# Substitutions in a nanobody designed against a SPOR domain-containing protein

The starting design was a nanobody that set all three CDR loops against a SPOR domain-containing protein from unclassified Flavobacteriales, mainly along the target's strands.

Target sequence: MRLIIISSVLLFNFLAISQENHTYVYYHNQRIDTLISQYQVLRKNEKISVFRILLSSNESPEKIQKIKKNYLNYYPLEIVEEIFEPPYFKAVTGAYLDKKNADKKKEEIKKKFKSCFVFQEDISIETFKQHHD

Starting nanobody: EVQLLESGGGLVQPGGSLRLSCAASGRISRIFRMAWFRQAPGKERELVSEIFWRGNTYYADSVKGRFTISRDNSKNTLYLQMNSLKPEDTAVYYCNANVQEGGDPGEYWGQGTLVTVSS

Every structure and outcome here was computed by prediction, and no binding was measured. Residues are numbered sequentially along each chain, without an antibody numbering scheme.

CDR1 reached the target's E85, Y88 and a hydrophobic patch of L54, F117 and F119. CDR2 lay along target residues V118 to D122 and met the helical K99, while CDR3 touched S57, N58, Y88 and F117. This design served as the first running best.

## Trial 1: N98Y

N98Y in CDR3 made predicted binding far weaker. The asparagine had rested against the target's F117, and with tyrosine the nanobody could not be placed reliably. The ring may have been too bulky here.

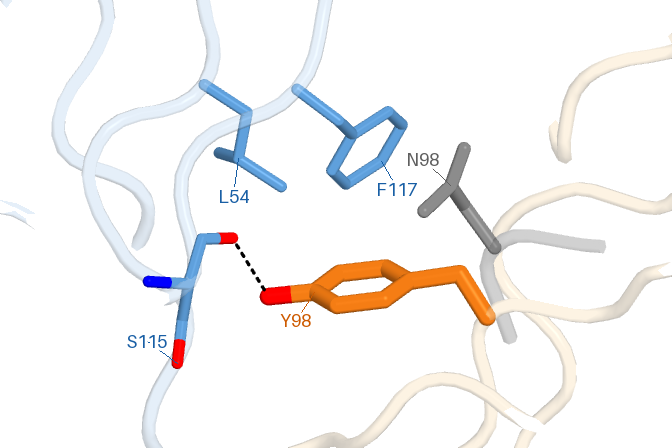
N98Y is shown near target L54, S115 and F117, with the old side chain gray, the new one orange and target residues blue. Only one of the repeated predictions is pictured each time, with dashes for its possible hydrogen bonds; the text follows the consensus of the predictions, so the two can differ.

## Trial 2: S29Y

With S29Y in CDR1, predicted affinity fell sharply. The small serine had hydrogen-bonded to the target's Y88. The variant had no dependable binding geometry, perhaps because tyrosine's hydroxyl sits too far out to take over that bond.

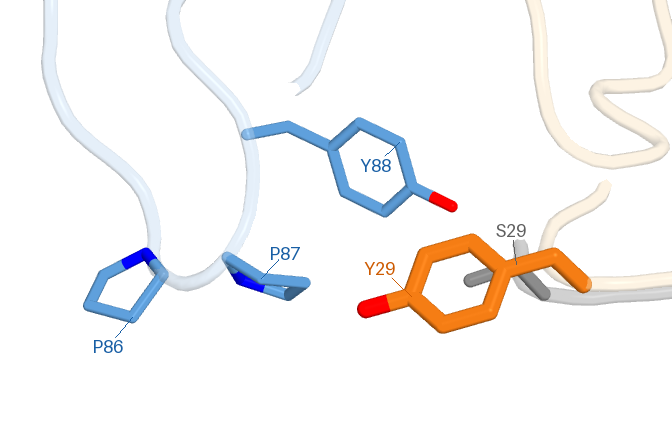
S29Y is shown with target P86, P87 and Y88.

## Trial 3: R33K

R33K in CDR1 was predicted to bind worse. Both side chains are positive and both only grazed the target's V118, so the contacts did not explain the loss.

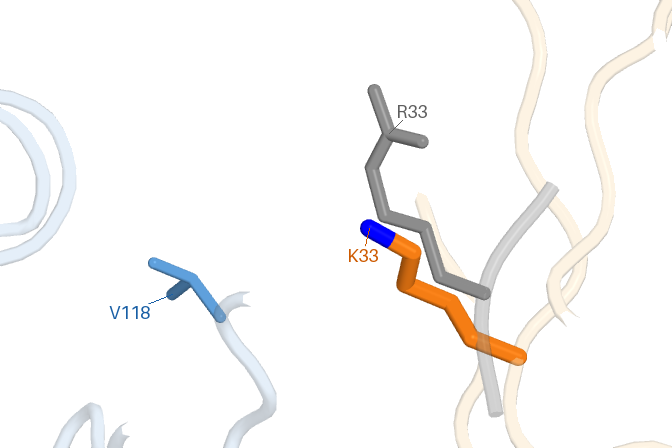
R33K is shown beside target V118.

## Trial 4: E50Y

The CDR2 substitution E50Y was far inferior by the score. Glutamate had lain against the target's K99 and formed a salt bridge with it. Neutral tyrosine cannot supply that charge pairing, which probably contributed to leaving the complex unresolved.

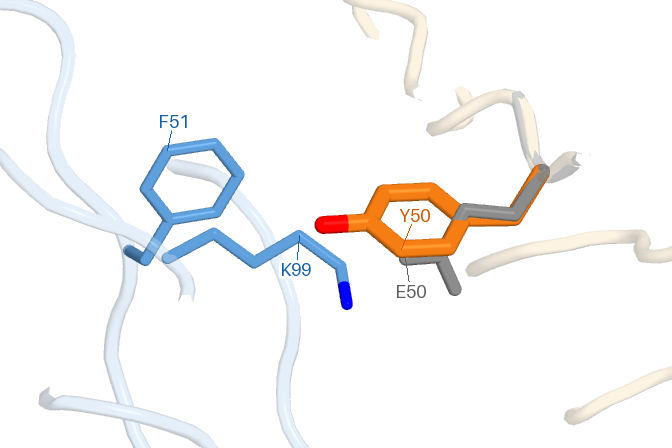
E50Y is shown with target F51 and K99, the variant laid onto the earlier design's pose.

## Trial 5: R54Y

R54Y, also in CDR2, was expected to be a much weaker binder. Arginine had formed a salt bridge with the target's D122, whereas tyrosine merely brushed Q120. This acidic edge of the site appeared to prefer a positive partner.

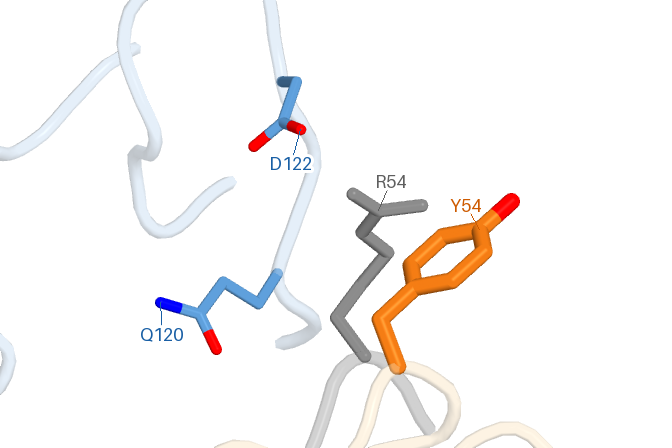
R54Y is shown with target Q120 and D122.

## Trial 6: F32Y

Predicted affinity increased with F32Y in CDR1. Phenylalanine had contacted the target's L54, F117 and F119. Tyrosine kept F117 but otherwise lay against S57 and K90, hydrogen-bonding to S57, so its hydroxyl seemed to suit the polar rim of the patch.

The nanobody's R30 also gained a hydrogen bond to the backbone of target P86, and the backbone of its P105 gained one to target S115. This variant became the running best.

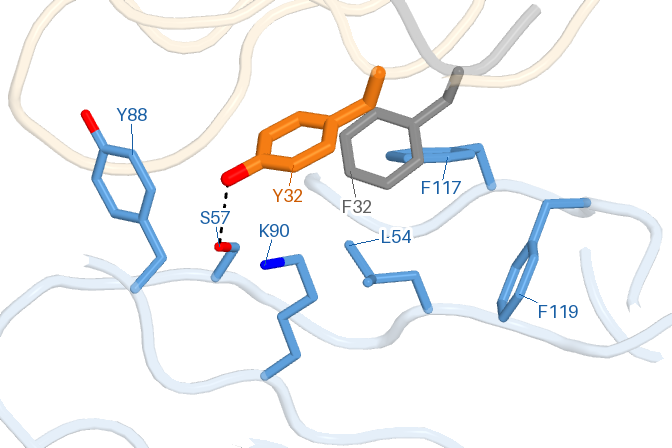
F32Y is shown among target L54, S57, Y88, K90, F117 and F119.

## Trial 7: N98Y

N98Y, now made alongside Y32, was predicted to bind worse than the running best. Tyrosine preserved asparagine's contact with the target's F117 and added a hydrogen bond to the S115 backbone. These contacts did not account for the decline, though poorly accommodated bulk would fit both trials of this substitution.

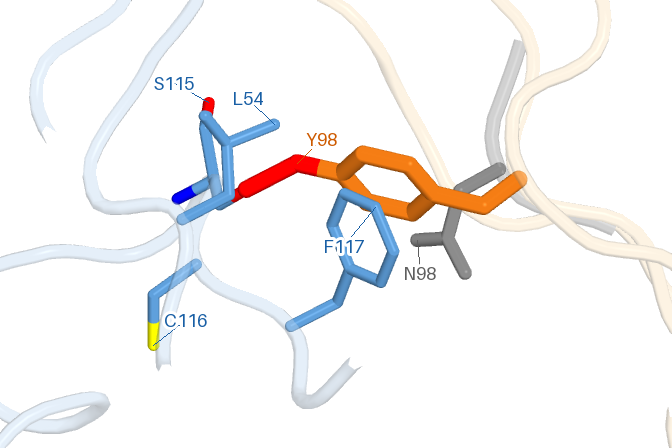
N98Y is shown with target L54, S115, C116 and F117.

## Trial 8: Y32L

Y32L made predicted binding far stronger. Leucine gave up tyrosine's contacts with the target's S57 and K90, including the hydrogen bond, and kept only F117. Meanwhile, the nanobody's F52 gained contact with target F117 and V118, and its W53 with target L54.

The smaller side chain may have let these CDR2 rings settle onto the hydrophobic patch. That apparently outweighed the loss of hydrogen bonds from nanobody S29 and R30, and of F52's contact with target Q120. L32 was carried forward.

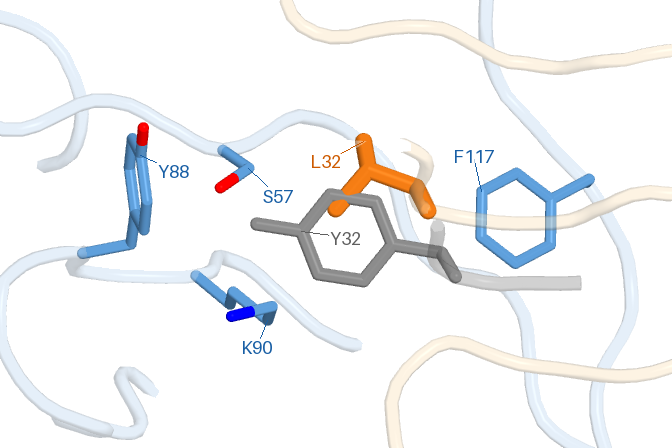
Y32L is shown with target S57, Y88, K90 and F117.

## Trial 9: G103S

G103S in CDR3 left predicted affinity about the same. Glycine had skimmed the target's S57 and N58, and serine bonded to N58 through its backbone, which needs no particular side chain. The running best kept glycine.

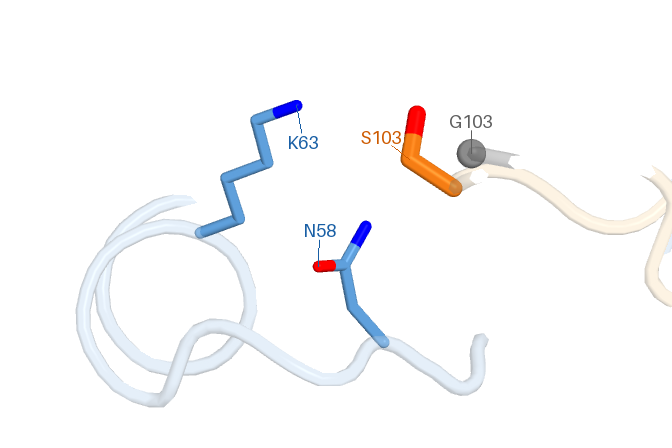
G103S is shown near target N58 and K63.

## Trial 10: Y58F + Q100E

The pair Y58F + Q100E was inferior by the score. In CDR2, Y58 had rested on the target's F51 and K99, but phenylalanine held no lasting contact. In CDR3, Q100 had touched target Y88 and hydrogen-bonded to both the side chain and backbone of S57. Glutamate, lacking the amide's hydrogen-bond donor, only skirted that area.

The nanobody's R30 gained a bond to target S57, but its F52, N56 and D104 each lost a contact. Either substitution could have caused the decline.

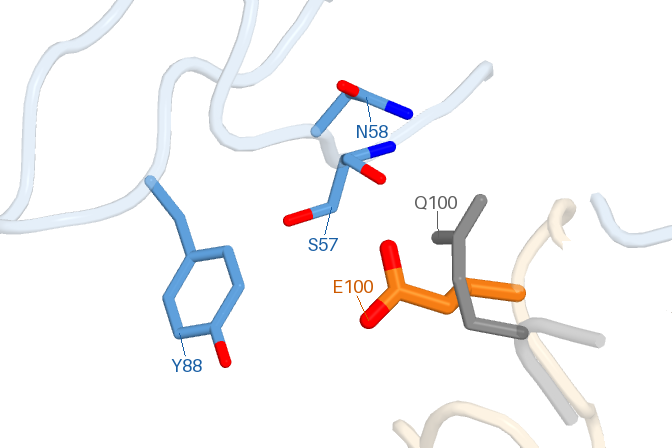
Q100E is shown with target S57, N58 and Y88, the old binder laid onto the new pose.

## Trial 11: L32F + R54S

Predicted affinity decreased greatly with L32F + R54S. R54 had by now been pairing with the target's E85 and E121, and serine replaced both salt bridges with a hydrogen bond to Q120. F32 added target L54 to leucine's F117 contact.

The nanobody shifted, gaining contacts through S29 and R30 while its R33 and F52 left target F117 and its W53 left target L54. Both lost charge and renewed crowding were plausible causes.

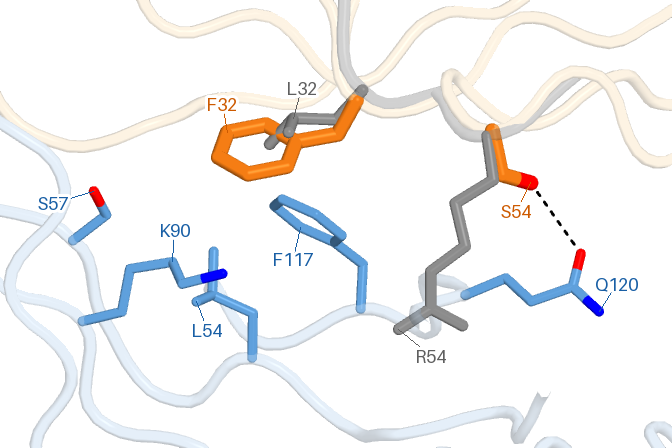
L32F + R54S is shown with target L54, S57, K90, F117 and Q120, the old binder laid onto the new pose.

## Trial 12: F52W + P105I

F52W + P105I was predicted to bind better. Tryptophan retained phenylalanine's contacts with the target's F117, V118 and F119, reached Q120, and hydrogen-bonded to the V118 backbone. Its ring NH offers a donor that phenylalanine lacks. Isoleucine kept proline's contact and backbone bond with target S115 while extending to S56 and S57.

The hydrogen bond to target N58 passed from nanobody D104 to the G103 backbone. Both substitutions entered the running best, although their contributions could not be separated.

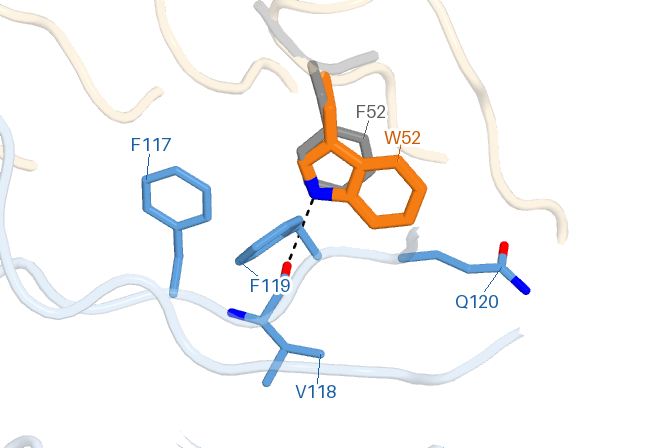
F52W is shown against target F117, V118, F119 and Q120.

## Trial 13: G103L + G106A

Predicted binding weakened with G103L + G106A in CDR3. Leucine kept glycine's backbone bond to the target's N58 and reached K63, while position 106 stayed in marginal contact with S115. However, the nanobody's W53 lost target L54 and its I105 lost target S57. Replacing two flexible glycines may have altered the loop's fit, but neither change was tested alone.

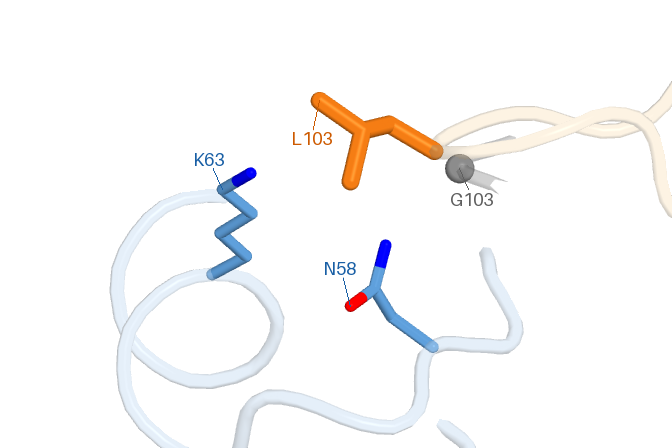
G103L is shown with target N58 and K63.

## Trial 14: L32F + N98L

L32F + N98L was expected to be a far weaker binder. Both original residues had touched the target's F117, and N98 had also been hydrogen-bonding to the S115 backbone. No trustworthy arrangement emerged for the variant. Crowding near F117 or loss of the polar amide could have been responsible.

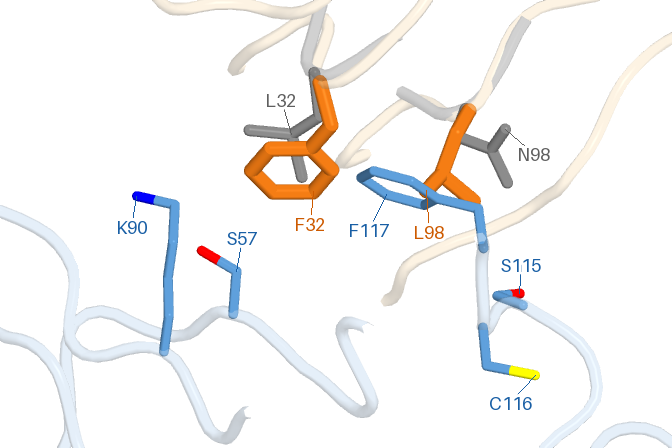
L32F + N98L is shown with target S57, K90, S115, C116 and F117, the variant laid onto the earlier design's pose.

## Trial 15: D104K

The CDR3 charge reversal D104K was roughly level by the score and was not kept. Aspartate had only fleeting contact with the target's S57 and N58, and lysine had no persistent partner, suggesting that charge mattered little here.

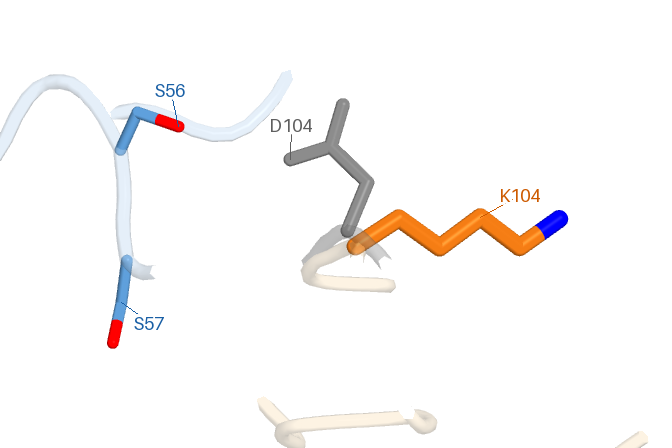
D104K is shown near target S56 and S57.

## Trial 16: E50L

E50L was predicted to bind much worse. It removed the salt bridge to the target's K99, and the nanobody's placement became uncertain. Aromatic and aliphatic replacements had now given the same result, pointing to a need for the negative charge.

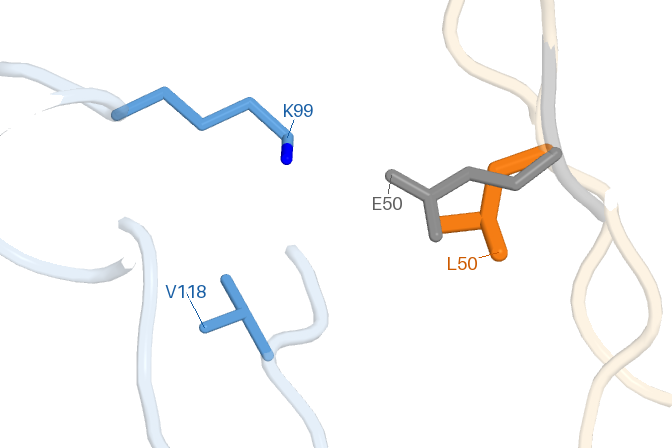
E50L is shown with target K99 and V118, the variant laid onto the earlier design's pose.

## The final design and what the target favors

The best design overall came from trial 12 and differed from the start by F32L + F52W + P105I. It was far superior by the score, with a confidently modelled interface.

Final nanobody: EVQLLESGGGLVQPGGSLRLSCAASGRISRILRMAWFRQAPGKERELVSEIWWRGNTYYADSVKGRFTISRDNSKNTLYLQMNSLKPEDTAVYYCNANVQEGGDIGEYWGQGTLVTVSS

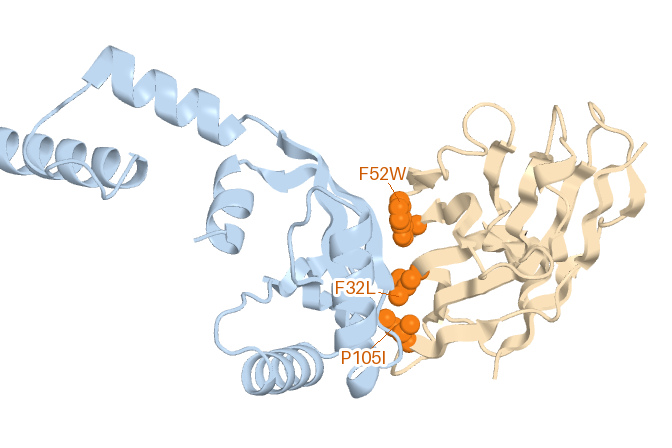
The final complex is shown with the target pale blue, the binder pale orange and the side chains that differ from the start as orange spheres.

The predictions favored covering the target's L54, F117 and F119 with the nanobody's aromatic W52 and W53, accompanied by a compact leucine at 32. Around this core they favored complementary charges: nanobody E50 opposite target K99, and nanobody R54 opposite target E85 and E121. The nanobody's E107 also paired with target K110, though this was never tested.

In CDR3, the favored design used the amides N98 and Q100 to hydrogen-bond to target S115 and S57, with I105 touching both. Nanobody Y58 against target F51 and K99, and R33 against target F117, also seemed worth keeping, while serine at 103 and lysine at 104 were merely tolerated.

The predictions argued against neutralizing nanobody positions 50 or 54, introducing tyrosine at 29 or 98, or returning a ring to 32. Extra contacts at one residue were a poor guide unless its neighbors also kept their hold on the hydrophobic patch.